Side-chain swaps in a nanobody modelled against LSm8

The nanobody covered a surface of beta strands and adjoining loops on metazoan LSm8, a U6 snRNA-associated Sm-like protein. This surface offered hydrophobic side chains, accessible backbone groups and charged residues of both signs. All structures and outcomes here came from computational prediction, and none was measured in an experiment.

Target sequence: MTSTLESYMNRMVNVVTGDGRIIVGLLKGFDQLINLVIEDAHERSYSETEGVLTTPLGLYIIRGENVAIIGEIDEELDKRVDLENVKAAPLAPIWIPQ

Starting nanobody: EVQLVESGGGLVQAGGSLRLFCAASGFSISDYLMAWLRQAPGKRREWVAMIFPDGTAYYADSVKDRFTISRDNAKNTVSLQMNSLKPEDTAIYFCAAYSMPEPGNYKQKKHWGQGTQVTVSS

In silico complex, binder last:
Amino acid sequence: MTSTLESYMNRMVNVVTGDGRIIVGLLKGFDQLINLVIEDAHERSYSETEGVLTTPLGLYIIRGENVAIIGEIDEELDKRVDLENVKAAPLAPIWIPQ
Amino acid sequence: EVQLVESGGGLVQAGGSLRLFCAASGFSISDYLMAWLRQAPGKRREWVAMIFPDGTAYYADSVKDRFTISRDNAKNTVSLQMNSLKPEDTAIYFCAAYSMPEPGNYKQKKHWGQGTQVTVSS
Repeated sequence: MTSTLESYMNRMVNVVTGDGRIIVGLLKGFDQLINLVIEDAHERSYSETEGVLTTPLGLYIIRGENVAIIGEIDEELDKRVDLENVKAAPLAPIWIPQ
Repeated sequence: EVQLVESGGGLVQAGGSLRLFCAASGFSISDYLMAWLRQAPGKRREWVAMIFPDGTAYYADSVKDRFTISRDNAKNTVSLQMNSLKPEDTAIYFCAAYSMPEPGNYKQKKHWGQGTQVTVSS
């Protein structure tokens, strides 16, 4: 488990949280509870009516129990996406925290 | 009333060492990610070291094996031991605290100190 996260260190990652938020940035660290530290993080907010809104977060911590998905971003492909023209429904919450 | 106060900065010759200290008041660091960041003139602020509540530490590649971050939750302090200093380490060093988010609440509290100057002469 932790060896898989080590392969994402210093890479651009896309983190989907349990409530459906999309956080993008550089993975800079994690602890034994899989809490994540993301550098130069931003949130990508989707809507059906406007392009993707990016909100800068800086150094951002995501509690491990709230991580639904983590994946590496292909930076060259990501640069080609025109986020201002991407429209889609936001994700619904994936689970309800206990 | 929440404060982070850095100390220990100064002028040092290349190859020398300094130990920075950060004292927190108005909150407990026990549930915080603690970090040191630095900013050289005309450059963007960059992280240097971070330490999780459980003691797990990470370092920027440029300082790895030369710097050591430590925390003392009982004294509410964080320190940065800086060895083998280089002129490129010259910067204002900031202590920062980032709260660990509560389950289901993604808001973070962030606290910053005023910074302490470190100058490394060649």

Numbering runs sequentially along each chain, not by an antibody scheme. At the start, the binder's CDR2 loop lay over target G29 to Q32, N35 and V37, while CDR3 followed target L57 to N66 and reached D19 and R21. Each round altered the baseline, meaning the best design so far.

Round 1 combined Y58I in CDR2 with K110F in CDR3, and predicted binding was essentially unchanged. Binder Y58 had rested against target M9, G29 and F30 and hydrogen-bonded to the F30 backbone, whereas isoleucine touched target G29 and V37. F110 lost the lysine's hydrogen bond to the target L57 backbone. New nonpolar contacts, including binder M50 against target L59, may have offset these losses. Neither swap was kept.

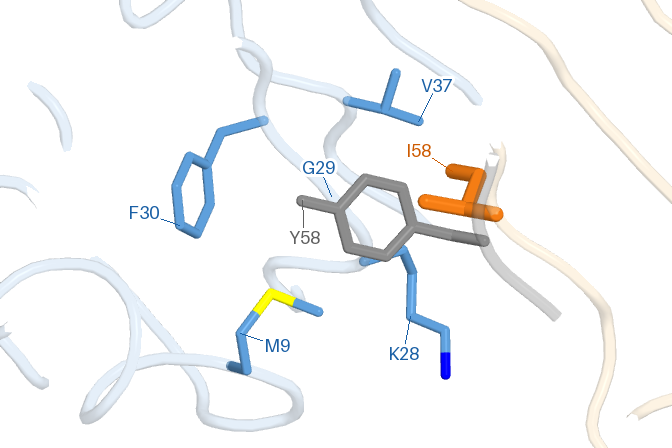
Y58I near target M9, G29, F30 and V37, with the old side chain gray, the new one orange and target residues blue. Dashes in these pictures mark polar contacts in a single prediction; the text goes by what most predictions agree on, which may be fewer bonds.

Round 2 paired F52S in CDR2 with P101M in CDR3, and the modelled interface deteriorated sharply. Binder F52 had covered target G29, F30, D31, N35 and V37, while binder P101 met target I61 and bonded through its backbone to R63. The variant could not be placed reliably. Losing the aromatic cover or the proline's rigidity could each have been responsible.

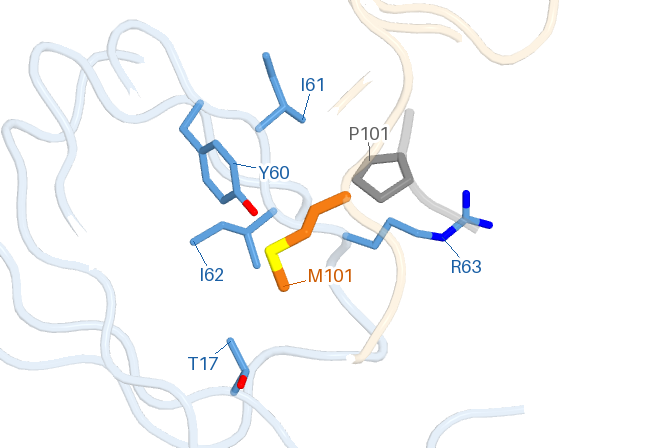
P101M beside target Y60, I61 and R63.

In round 3, the CDR3 swaps S99N and K110Y made predicted binding much weaker. Binder S99 had only grazed target I61, and binder K110 had bonded to the target L57 backbone. No dependable complex emerged, so crowding by the larger side chains remained only a possible explanation.

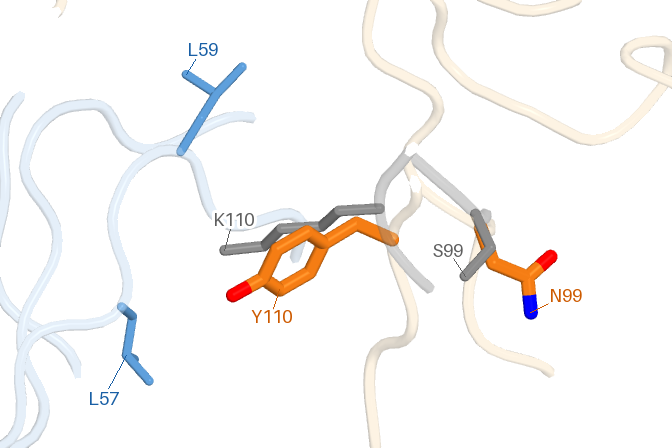
K110Y and S99N with target L57 and L59.

Round 4 introduced Y98Q and Q108V in CDR3, leaving the design far less likely to bind, by the model. Binder Y98 had lain against target L59 and I61, and binder Q108 had touched target I61 and hydrogen-bonded to its backbone. The new arrangement was uncertain, but the pair plausibly removed both hydrophobic cover and a polar anchor, since valine's side chain cannot form hydrogen bonds.

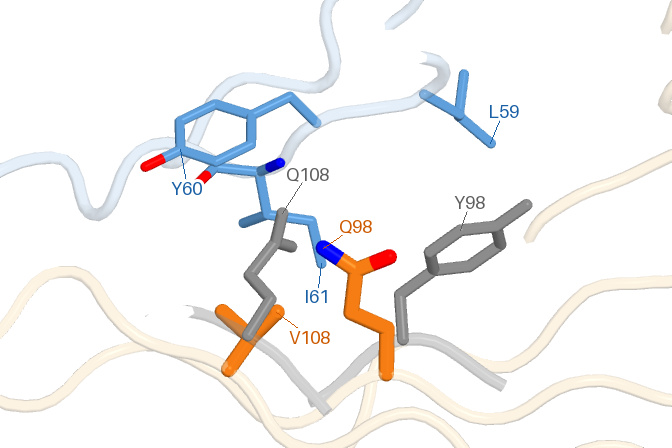
Y98Q and Q108V beside target L59, Y60 and I61.

Round 5 made the single CDR3 swap P103I, and the modelled interface held steady. Isoleucine met target R63 and E65 just as proline had, suggesting that this position did not need the proline ring. The starting design remained the baseline.

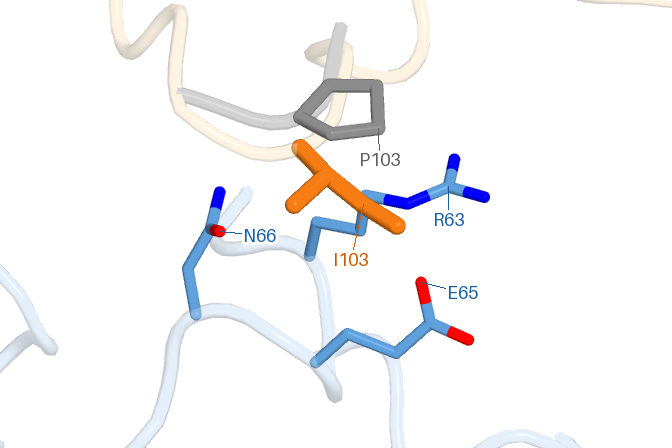
P103I near target R63, E65 and N66.

With F52L and Y98T in round 6, predicted binding was far weaker. The swaps removed aromatic rings from the patch around target V37 and from target L59 and I61, respectively. The smaller replacements may have covered too little of these surfaces, although there was no trustworthy pose to inspect.

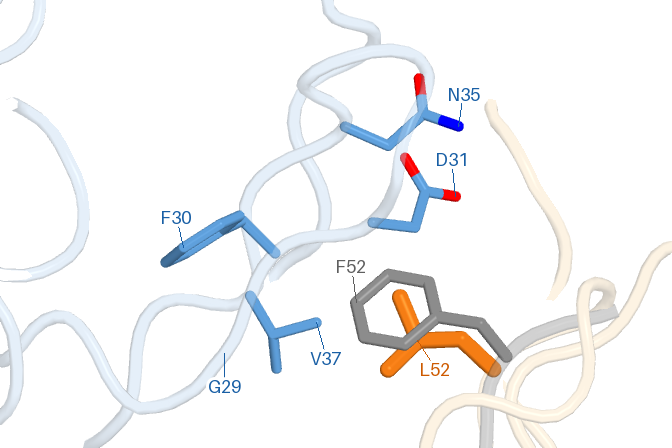
F52L with target G29, F30, D31, N35 and V37.

Round 7 combined F52L with G104A in CDR3, and the design was about as likely to bind, by the model. Leucine retained contact with target D31 and V37 only, and alanine lost the glycine's slight brush with target N66 and P97. Elsewhere, binder M100 reached target R63, while binder D54 lost its bond to the target Q32 backbone. The tolerance of leucine here pointed to Y98T, alone or in combination, as the likely problem in round 6. The baseline stayed.

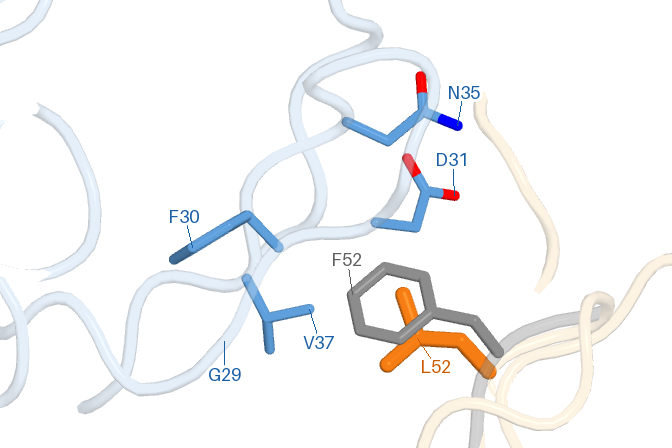
F52L against the target patch around D31 and V37.

Round 8 tested M100F in CDR3, and the modelled interface improved. Phenylalanine preserved the methionine's contacts with target N35 and I61 and added R63. Binder E102 also formed a salt bridge with that arginine, although binder P103 and Y106 gave up some contacts. A flat, rigid ring probably fitted between the target's isoleucine and arginine better than a flexible chain did. M100F entered the baseline.

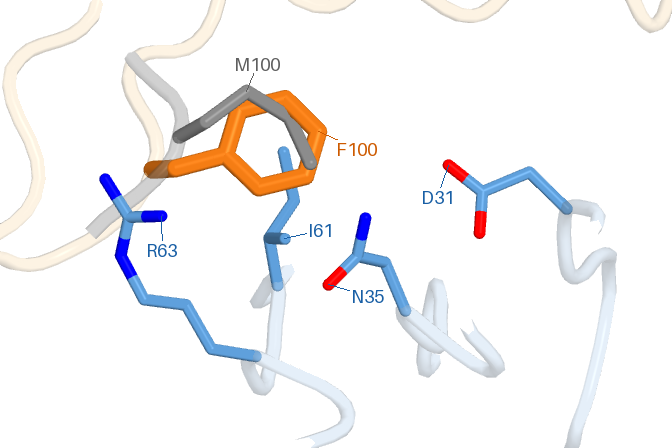
M100F among target D31, N35, I61 and R63.

Round 9 brought F100H and Y106N, both in CDR3, and predicted binding weakened. Histidine touched the same target residues as phenylalanine but is more polar, which may have suited target I61 less well. Binder Y106 had lain against target D19 and R21, with hydrogen bonds to D19 and Y60; asparagine instead bonded to target R21 and E43. Either swap could have caused the decline, and both were dropped.

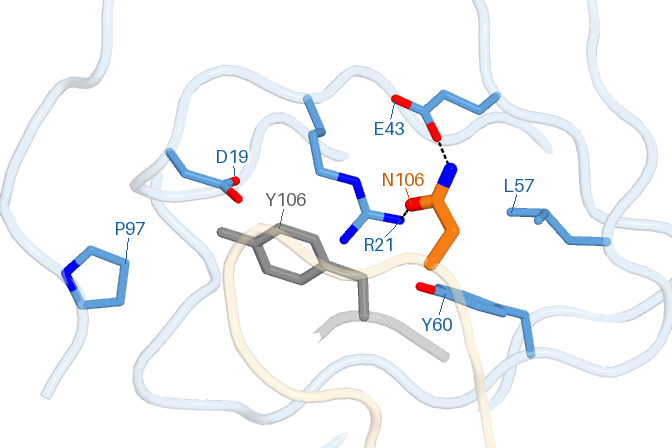
Y106N near target D19, R21, E43 and Y60.

In round 10, D54E in CDR2 made little difference to predicted binding. The longer acid still sat near the negative charge of target D31, so the likely repulsion persisted. Its hydrogen bond to the target Q32 backbone disappeared, as did the bridge from binder E102 to target R63, apparently at little cost. The swap was not retained.

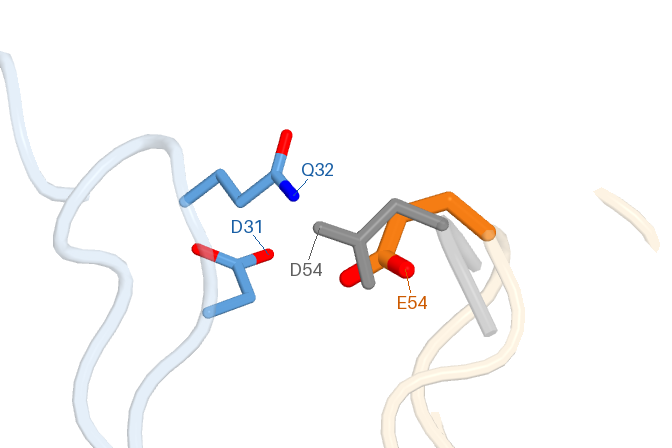
D54E beside target D31 and Q32.

Round 11 joined Y106H to K110E, and the modelled interface was comparable to the baseline. Histidine kept the hydrogen bonds to target D19 and Y60 and also bonded to R21. Glutamate lost the lysine's bond to the target L57 backbone and only skimmed L57 and L59. The effects may have been small or may have cancelled, and the baseline was unchanged.

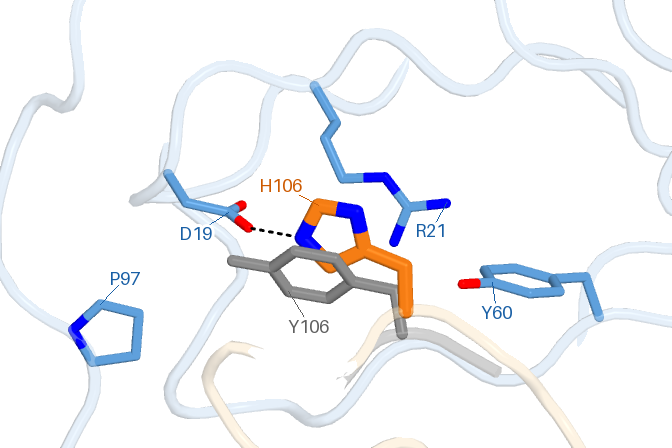
Y106H with target D19, R21 and Y60.

K110M alone, in round 12, made the design much less likely to bind, by the model. Methionine could not supply the lysine's hydrogen bond to target L57, and the binder found no reliable placement. Yet variants with phenylalanine or glutamate here had lost that bond without an overall penalty, so the contacts did not explain this result.

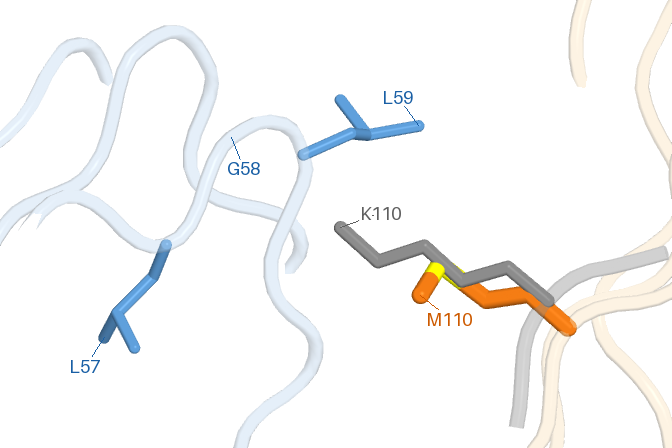
K110M near target L57, G58 and L59.

Round 13 placed E102W in CDR3, and the modelled interface deteriorated. Tryptophan leaned against target R63 in place of the salt bridge, and binder D54 and T56 lost contacts with target Q32 and D31, respectively. Because the bridge had seemed dispensable in round 10, the bulky ring may have done harm by shifting the binder. The swap was discarded.

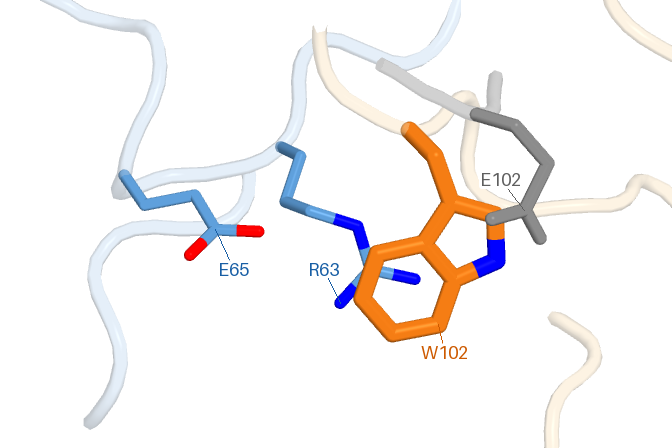
E102W beside target R63 and E65.

Round 14 combined E102D with Y106H, and predicted binding was stronger. The shorter acid lost the bridge to target R63 and made no lasting contact. Histidine, which can both donate and accept hydrogen bonds, bonded to target D19 and R21, a plausible match for that oppositely charged pair. Binder P101 gained contact with target Y60, while binder Q108 lost its bond to the target I61 backbone. Neither swap was tested alone, so the gain belonged to the pair, and both were carried forward.

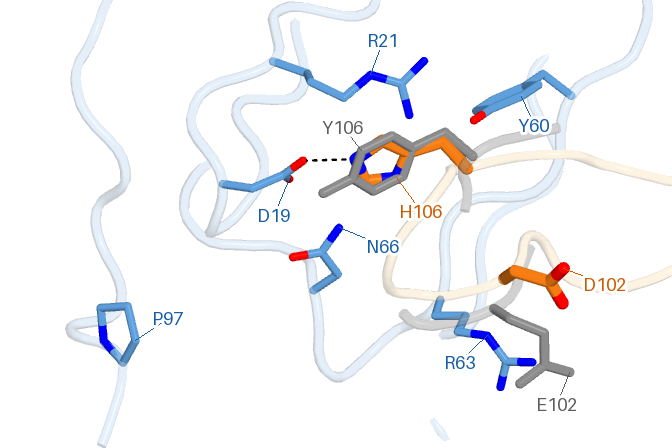
Y106H and E102D with target D19, R21, Y60 and R63.

In round 15, the CDR3 swaps P101V and N105E improved the modelled interface. Valine formed backbone-to-backbone hydrogen bonds with target I61 and R63, and its backbone also bonded to target N66. Unlike proline, it has a backbone NH, which probably let the loop pair with the target strand. Binder N105 had made no stable contact, whereas the E105 backbone bonded to target R21. The binder's own D31, in CDR1, gained a salt bridge to target R63, although binder H106 and K110 lost hydrogen bonds. Both swaps joined the baseline, their separate contributions unresolved.

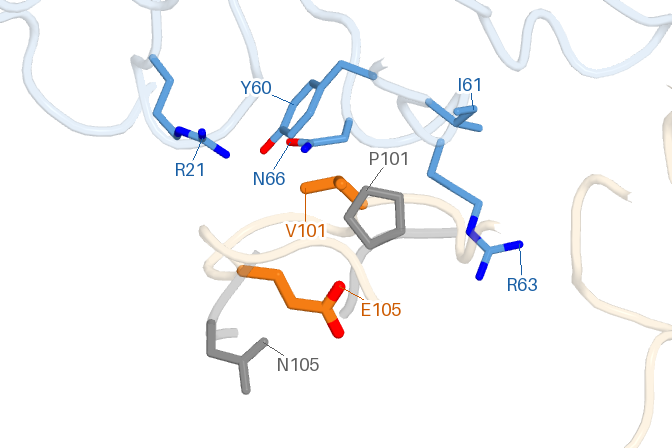
P101V and N105E near target R21, I61, R63 and N66.

Round 16 tried F100Y with K110T, and the design became less likely to bind, by the model. Tyrosine still met target N35, I61 and R63, while threonine lost the lysine's faint contact with target L57 and L59. The added hydroxyl at binder position 100 may have been awkward to bury, but the contacts gave no clear cause. The pair was set aside.

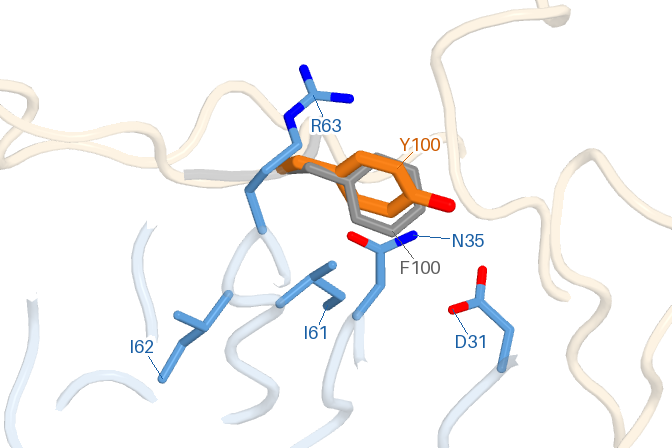
F100Y among target N35, I61, I62 and R63.

With P103H and K110E in round 17, predicted binding strengthened. Binder position 103 exchanged contact with target N66 for contact with D19, an acid that could favor a polar histidine. Binder E110 lost the lysine's light touch on target L57 and L59. Elsewhere, binder F100 reached target I62, binder V101 settled against target I61, and the binder H106 backbone bonded to target R21, while bonds to target N66 were lost. This suggested that the pair had reseated the loop, and both swaps were kept.

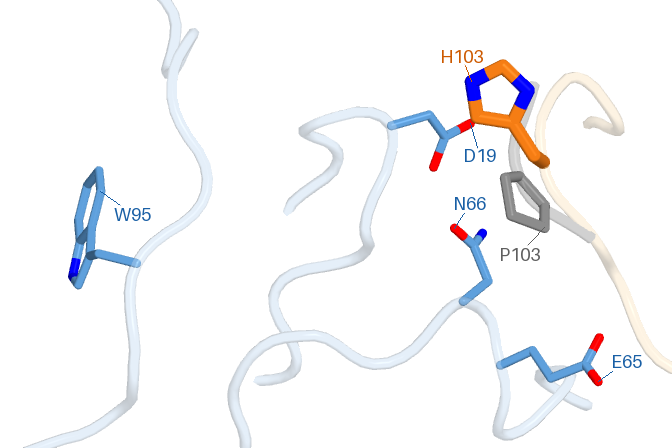
P103H near target D19, E65 and N66.

Round 18 tested F52M alone, and the modelled interface deteriorated severely. Methionine still touched target F30, D31, N35 and V37 but no longer G29, and binder D54 lost a contact with target D31. The flat ring probably fitted this strand surface better. However, leucine had also lost target G29 in round 7 without an overall penalty, so methionine's flexibility or the differences in CDR3 may have mattered.

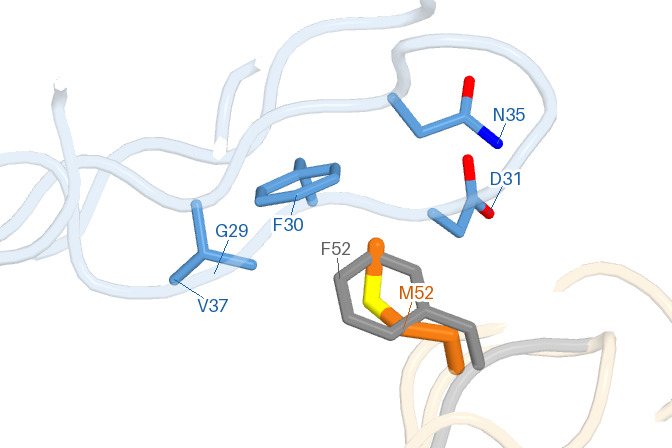
F52M over target G29, F30, D31, N35 and V37.

Round 19 paired Y58F with V101L, and predicted binding was much weaker. Phenylalanine stayed against target M9, G29 and F30 but lacked the hydroxyl that had bonded to the F30 backbone. Leucine preserved the valine's backbone pairing and added a bond to target N66, while binder F100 lost target I62 and binder D54 lost contacts with target D31 and Q32. The missing hydroxyl or the extra bulk could have contributed, though round 1 had tolerated loss of that hydroxyl. Neither swap was adopted.

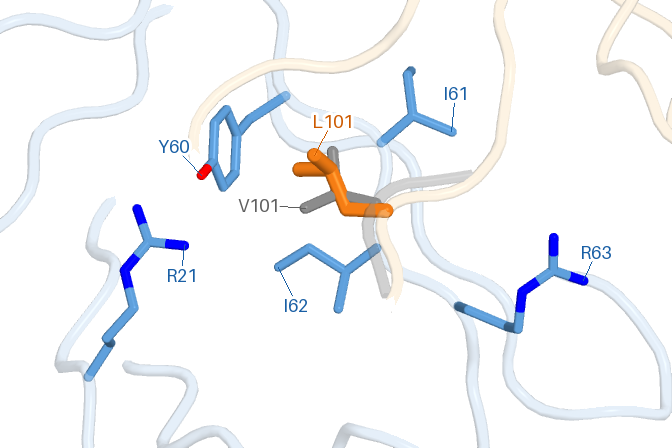
V101L beside target Y60, I61, I62 and R63.

The best design was the baseline from round 17, carrying M100F, P101V, E102D, P103H, N105E, Y106H and K110E, all in CDR3. Its interface was confidently modelled, and its predicted binding was far stronger than that of the starting nanobody.

Final nanobody: EVQLVESGGGLVQAGGSLRLFCAASGFSISDYLMAWLRQAPGKRREWVAMIFPDGTAYYADSVKDRFTISRDNAKNTVSLQMNSLKPEDTAIYFCAAYSFVDHGEHKQKEHWGQGTQVTVSS

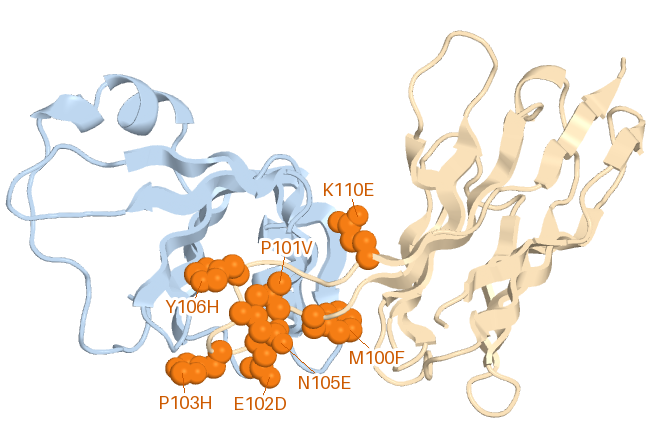
The final complex, with the target pale blue, the binder pale orange and side chains that differ from the start as orange spheres.

Overall, the predictions favored a binder that laid aromatic side chains across the target's strands. Binder F52 and Y58 covered the region around target G29 and F30, binder Y98 covered target L59 and I61, and binder F100 met target N35 and I61 to R63. The favored CDR3 paired its backbone with target I61 and R63 through V101, supported by the amide of binder Q108. Polar residues served the charged margins: binder H103 lay against target D19, the binder backbone from G104 to H106 bonded to target D19 and R21, and binder D31 and D102 both formed salt bridges with target R63 in the final model.

The predictions argued directly against methionine at binder positions 52 and 110 and tryptophan at 102. Paired swaps gave less certain warnings against serine at 52, small polar residues at 98, more polar rings at 100 and side chains larger than valine at 101.